Designing a minibinder for a Paenibacillus RNA polymerase alpha C-terminal domain protein

The surface this binder covers is built from short helices and their connecting loops, with hydrophobic side chains lying among polar and charged ones. It belongs to a Paenibacillus protein annotated as containing a DNA-directed RNA polymerase subunit alpha C-terminal domain, and the sequence shown may be one domain of that protein. The binder is a helical miniprotein of 66 residues. Every structure and every effect on binding described here comes from computation, not experiment.

Target sequence: MGSTFTATGTPLKYQFPMDEVYYKQSIYILASGSRRNPRSIARVLNALHDNGLRTIGDVLRTSLDDLLKLRNFGSTGQQILLELLENFGPGSNL

Starting binder sequence: SNARKAEIIRRLERLKRKYAPLGDEAVENMLDGAINAEGLTAEQLEGLADFIEEYAKEEAKKAAAQ

Each mutant carries a single replacement in the binder and is compared with the parent, meaning the best design up to that point. The starting binder is the first parent.

Q: What does Y55F, in the binder's third helix, do?

A: It is predicted to diminish binding. Tyrosine rests against the target's A42, and phenylalanine does the same, so the contacts do not explain the loss. The only chemical difference is the hydroxyl group, which suggests that a polar tip is useful here. The parent keeps Y55.

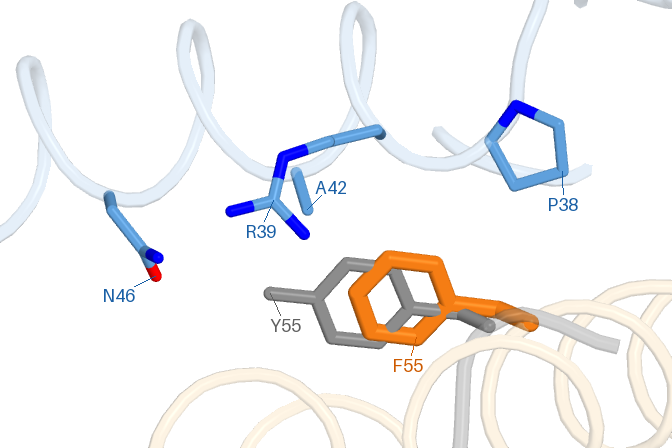
Y55F near the target's P38, R39, A42 and N46, with the old side chain in gray, the new one in orange and target residues in blue. Here and below, any dashes link polar atoms that lie close in one sampled model; the description keeps to bonds found in a majority of the models.

Q: How does N29M, in the second helix, fare?

A: The replacement is predicted to be neutral. Asparagine lies against the target's Y28, while the longer methionine meets both Y28 and H49. Extra nonpolar contact with these rings apparently earns little, and the parent stays as it is.

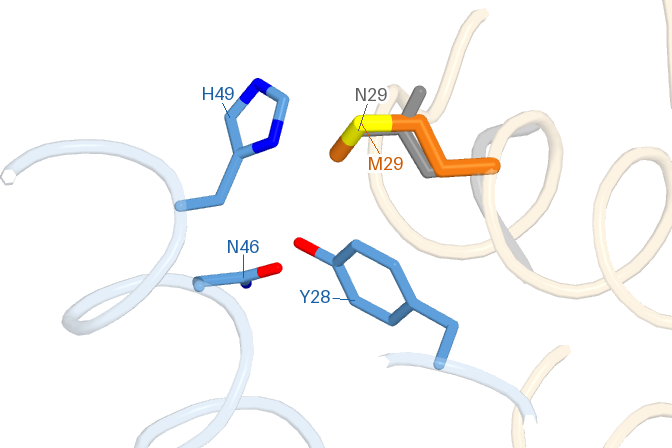
N29M with the target's Y28, N46 and H49.

Q: What is the effect of G33M, one turn along the same helix?

A: It is predicted to destabilize the complex severely. Glycine only grazes the target's S26 and I29, whereas methionine presses against S26 and Y28. Although that adds contact, the likely reading is that the helix passes too close to the target for a long side chain to fit comfortably. G33 is retained.

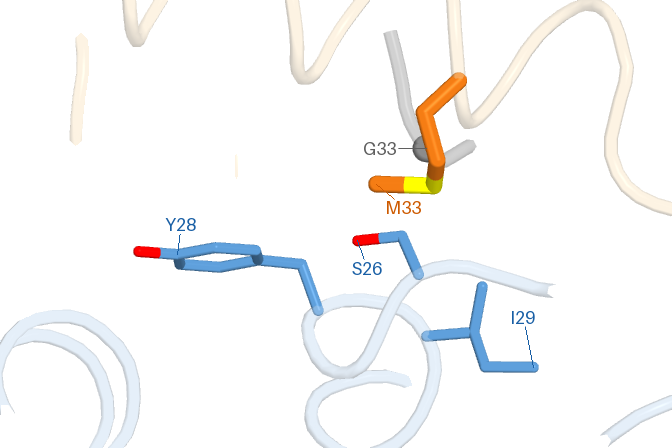
G33M with the target's S26, Y28 and I29.

Q: What comes of E59D, in the third helix?

A: Binding is predicted to be essentially unchanged. Both acids make only glancing contact with the target's R39. An opposite charge nearby might look valuable, but neither forms a steady salt bridge, so shortening the side chain seems to cost nothing. The replacement is not adopted.

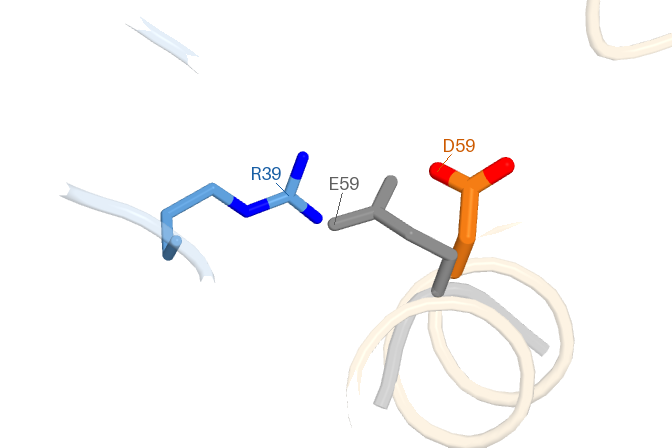
E59D with the target's R39.

Q: And K62Q, near the binder's C-terminus?

A: This mutant is predicted to be neutral. Lysine puts a positive charge close to the target's R39, and glutamine exchanges that repulsion for a hydrogen bond to the arginine. The chemistry looks more comfortable, but perhaps water already screens the charges at this edge of the interface. The parent keeps K62.

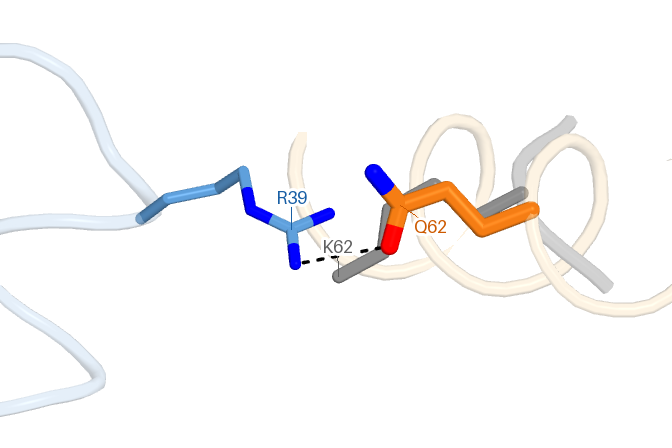
K62Q with the target's R39.

Q: How does the complex respond to E59W?

A: The predicted effect is negative. Like glutamate, tryptophan merely brushes the target's R39, so the contacts offer no clear reason. The large indole ring finds no surface to bury itself against and may simply be awkward here. E59 stays.

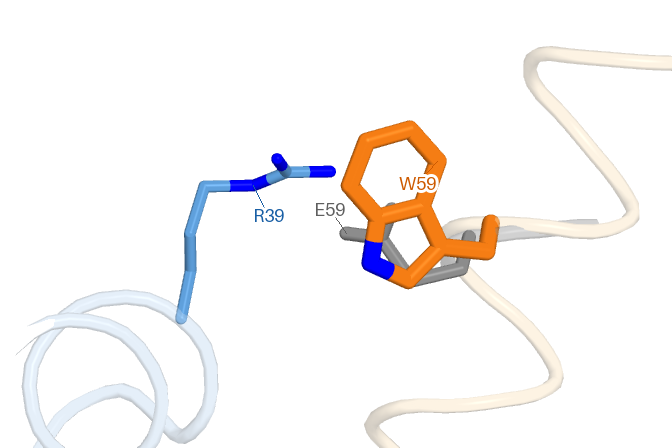
E59W with the target's R39.

Q: What happens with Y55M?

A: It is predicted to weaken binding greatly. Methionine preserves tyrosine's contact with the target's A42 and also reaches P38, so lost neighbors are not the explanation. Taken with Y55F, the result suggests that both the rigid ring and its hydroxyl matter: phenylalanine lacks one, while methionine lacks both and fares worse. The parent keeps its tyrosine.

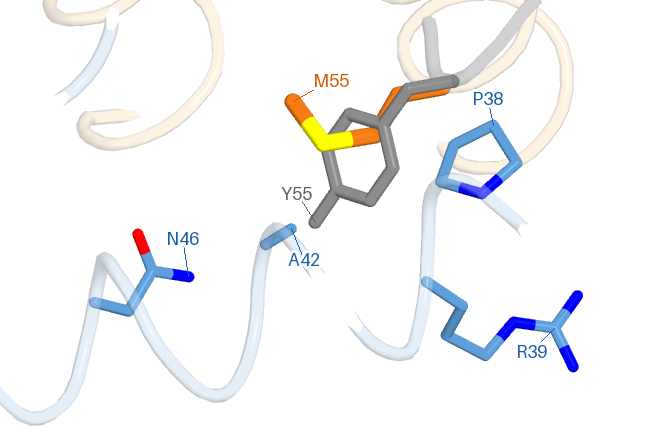
Y55M with the target's P38, R39, A42 and N46.

Q: What does N29D do in the second helix?

A: It is predicted to boost binding. Aspartate maintains asparagine's contact with the target's Y28 and adds a hydrogen bond to H49. A carboxylate is a good acceptor for a histidine NH. Since methionine also reached H49 without benefit, the gain probably comes from this polar pairing. The mutant becomes the parent.

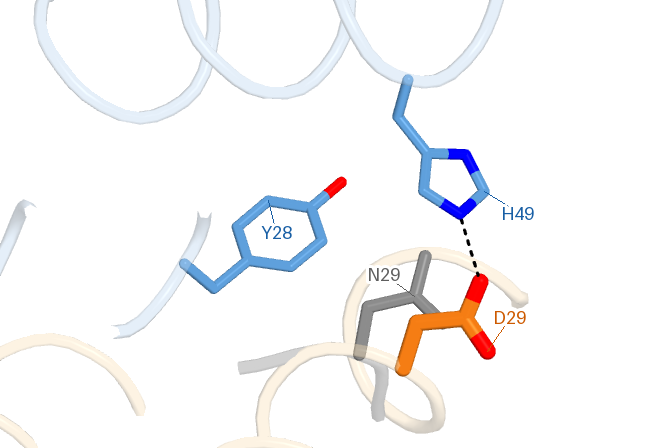
N29D with the target's Y28 and H49.

Q: What about L40A, in the loop between the second and third helices?

A: The replacement is predicted to be strongly deleterious. Leucine nestles against the target's I29 and F88, a hydrophobic pair well suited to a branched nonpolar side chain. With alanine, the binder can no longer be placed reliably on the target, which suggests that the leucine anchors the interface. L40 is kept.

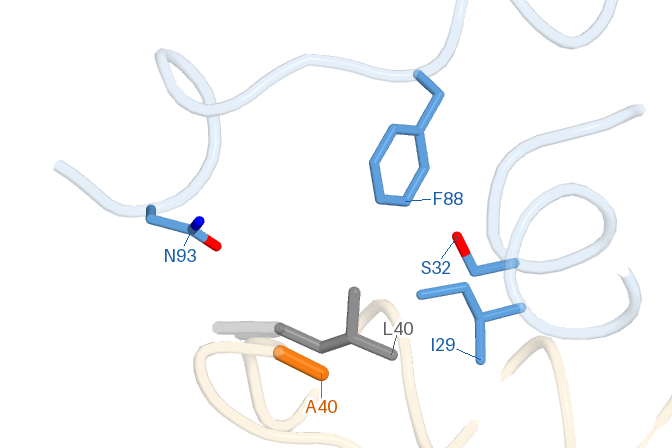
L40A, laid onto the parent's pose, with the target's I29, S32, F88 and N93.

Q: How does F51L, in the third helix, compare with the parent?

A: It is predicted to weaken binding. Phenylalanine spreads across the target's A31, P38, I41 and A42, while leucine holds on to A31 and P38 but loses I41 and A42. Both are hydrophobic, so the difference probably lies in the ring's greater ability to fill this shallow nonpolar patch. F51 remains.

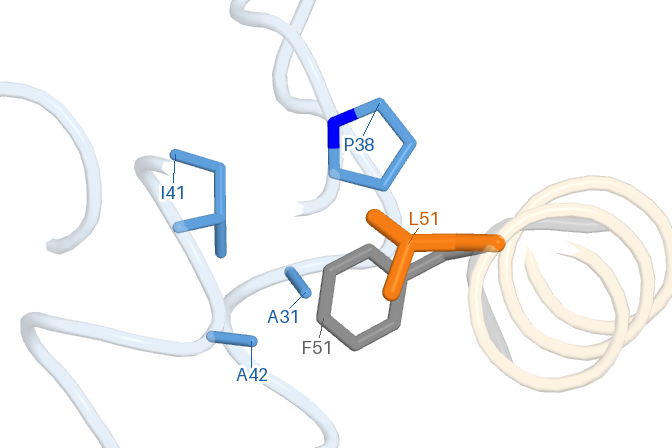
F51L with the target's A31, P38, I41 and A42.

Q: What is the result of A26H, early in the second helix?

A: It is predicted to stabilize the complex. Alanine scarcely reaches the target's Y28 and N46. Histidine lies against N46 and H49 and forms a hydrogen bond to D50, while the binder's D29 shifts its close contact from Y28 to H49. A flat ring that can also donate a hydrogen bond seems well matched to this polar stretch of helix. The mutant, carrying A26H/N29D, is the new parent.

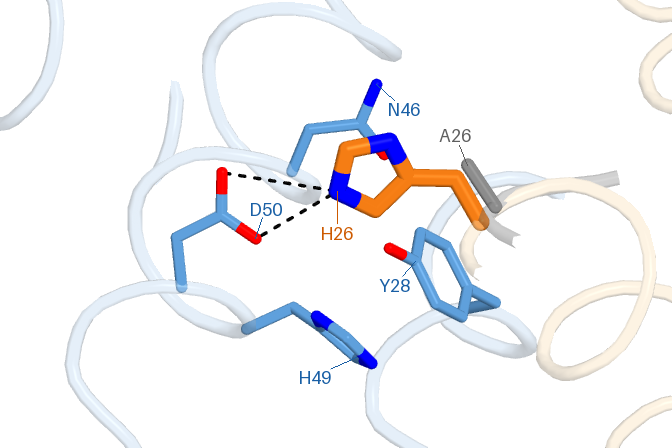
A26H with the target's Y28, N46, H49 and D50.

Q: What follows from E54Q, in the third helix?

A: The predicted effect is negligible. Glutamate and glutamine both lean on the target's P38. They have nearly the same shape, and proline offers no charge to pair with, so removing the acid plausibly matters little. The parent keeps E54.

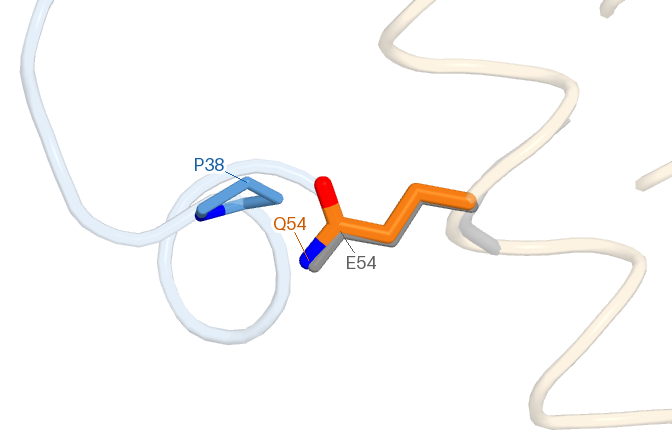
E54Q with the target's P38.

Q: How does G33A fare?

A: It is predicted to be neutral. Alanine skims the target's S26 and I29, as glycine does, along with Y28. Nearby, the binder's D29 settles against Y28 and its L48 against A31, while its E25 and D29 lose close packing with H49. There appears to be room for a methyl group, though not for methionine. The replacement is not carried forward.

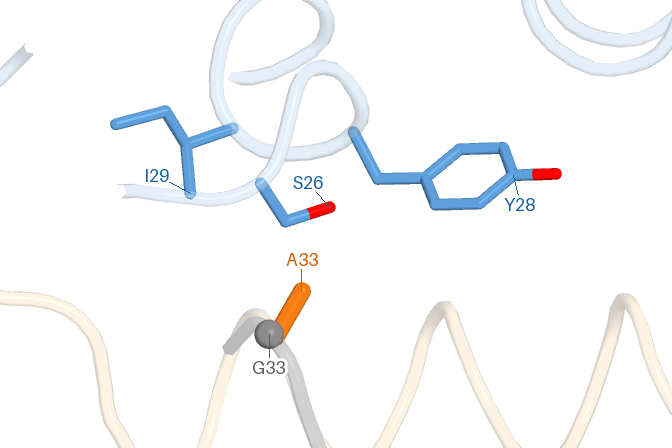
G33A with the target's S26, Y28 and I29.

Q: What does Q44L, near the start of the third helix, do?

A: Binding is predicted to stay about the same. Glutamine hardly meets the target's S32, whereas leucine sits against it, and the binder's E38 gains a salt bridge to the target's K24. These additions bring no clear benefit, perhaps because a small polar serine gives leucine little to bury. Q44 is retained.

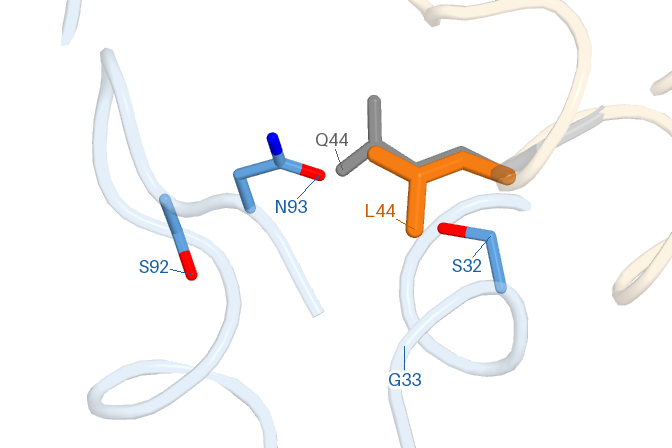
Q44L with the target's S32, G33, S92 and N93.

Q: And A37M, in the loop after the second helix?

A: The predicted effect is neither positive nor negative. Alanine and methionine both make only slight contact with the target's Q25 and I29. The longer side chain evidently finds no pocket to enter, and the parent is unchanged.

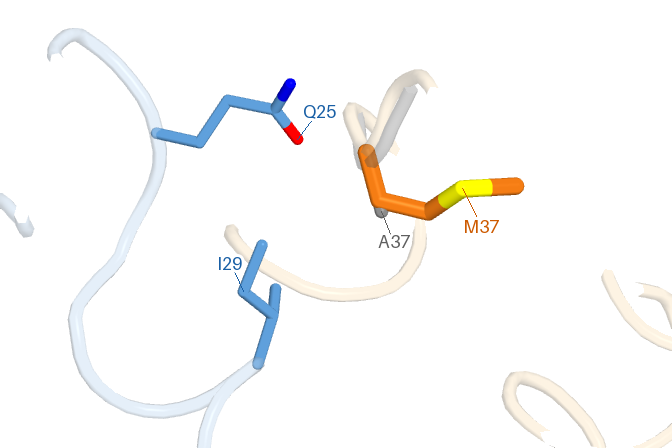
A37M with the target's Q25 and I29.

Q: What is the effect of I9V, in the first helix?

A: It is predicted to be neutral. Neither isoleucine nor valine has a lasting contact with the target. Removing a single carbon away from the interface would matter mainly through the binder's own fold, which seems to tolerate it. I9 stays.

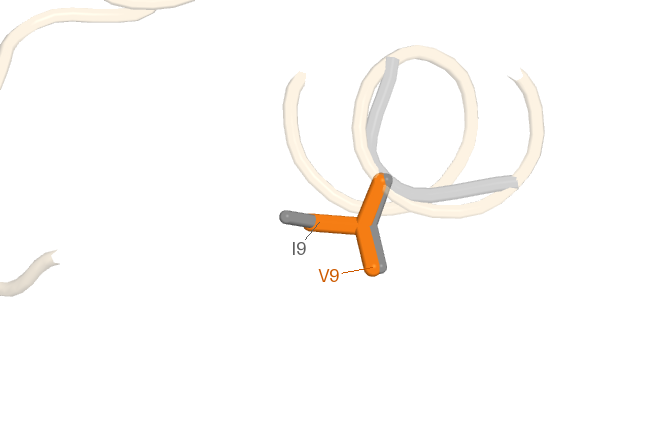
I9V, with no target residue near enough to be drawn.

Q: What happens with E59F?

A: No appreciable change in binding is predicted. In this parent, glutamate has no persistent contact with the target, and phenylalanine makes none either. The tryptophan result therefore does not extend to every aromatic residue, although it was obtained in an earlier parent. E59 is kept.

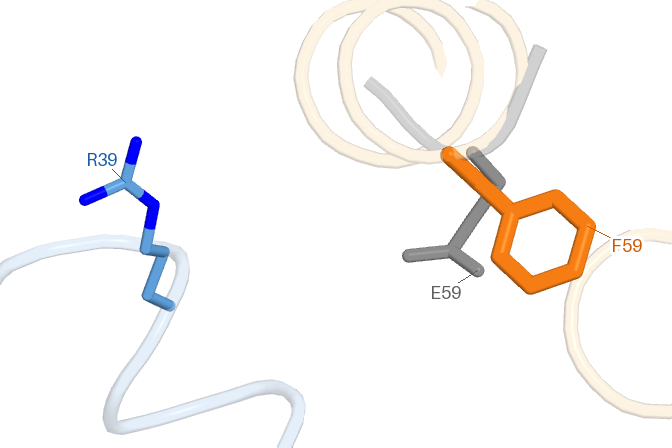
E59F with the target's R39.

Q: What comes of E54K?

A: This charge reversal is predicted to be neutral. Glutamate rests on the target's P38, while lysine only brushes it. Together with E54Q, this suggests that neither the charge nor the snugness of this contact contributes much. The parent again keeps E54.

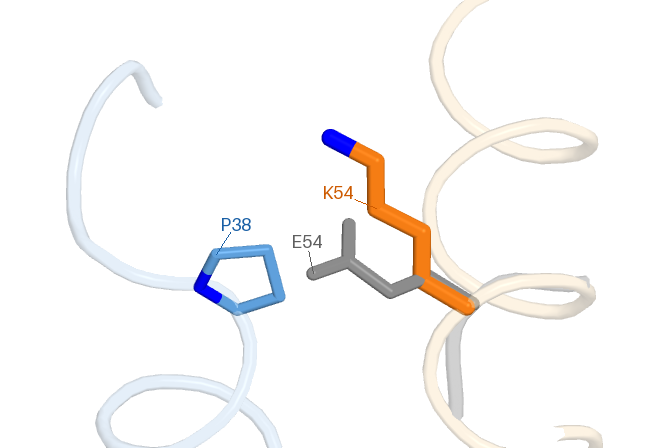
E54K with the target's P38.

Q: How does L48R, in the third helix, fare?

A: It is predicted to diminish binding drastically. Leucine fits against the target's I29 and S32, whereas the arginine mutant has no dependable modelled position on the target. A long, charged side chain probably cannot be buried against I29 without a partner to replace the water it sheds. L48 is retained.

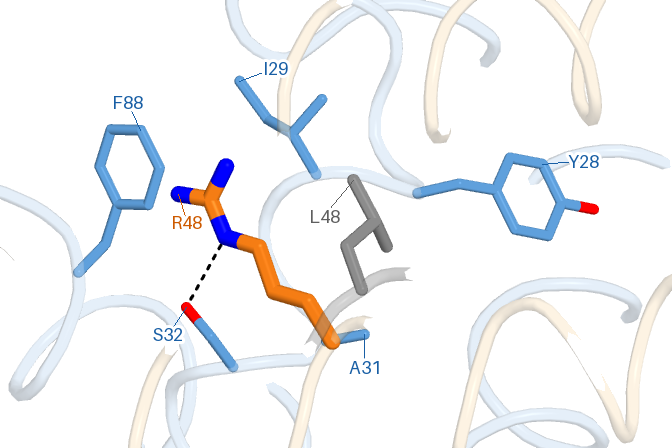
L48R with the target's Y28, I29, A31, S32 and F88.

The best design overall is A26H/N29D. It is predicted to bind far better than the starting binder, and its interface is modelled with confidence.

Final binder sequence: SNARKAEIIRRLERLKRKYAPLGDEHVEDMLDGAINAEGLTAEQLEGLADFIEEYAKEEAKKAAAQ

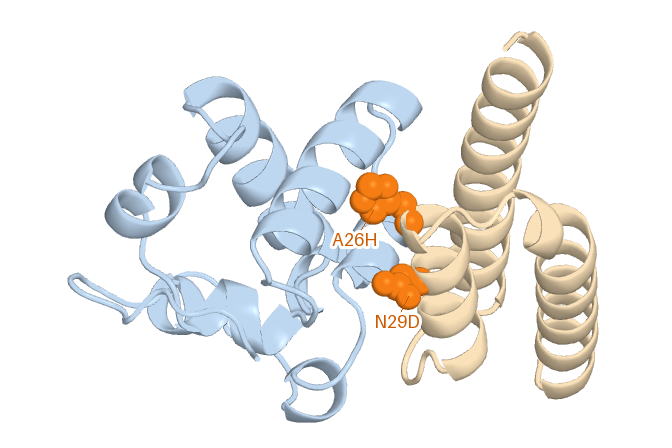
The whole final complex, with the target in pale blue, the binder in pale orange and the side chains that differ from the start as orange spheres.

Q: What does this target want from a binder?

A: The predictions favor a hydrophobic center with well-matched polar groups beside it. The center calls for leucine at binder position 40, against the target's I29 and F88, leucine at 48, against I29 and S32, and phenylalanine at 51, across A31, P38, I41 and A42. Tyrosine is preferred at 55. In the final model it rests on the target's A42 and forms a hydrogen bond to N46, which may explain the value of its hydroxyl.

Both predicted gains come from the second helix, where the binder's D29 forms a hydrogen bond to the target's H49, and its H26 forms one to D50 while lying against N46 and H49. The binder's M30 also covers the target's Y28, and the backbones of its E38 and G39 hydrogen bond to Q25 and Y22, although these positions were not varied.

The predictions argue against shrinking L40 or F51, putting arginine at 48, trading Y55 for phenylalanine or methionine, and placing tryptophan at 59. Position 33 is best kept as small as glycine or alanine. The replacements tried at 9, 37, 44, 54 and 62 make little predicted difference, and added contact alone is a poor guide. What the models favor is a side chain whose size and hydrogen bonding suit the patch it faces.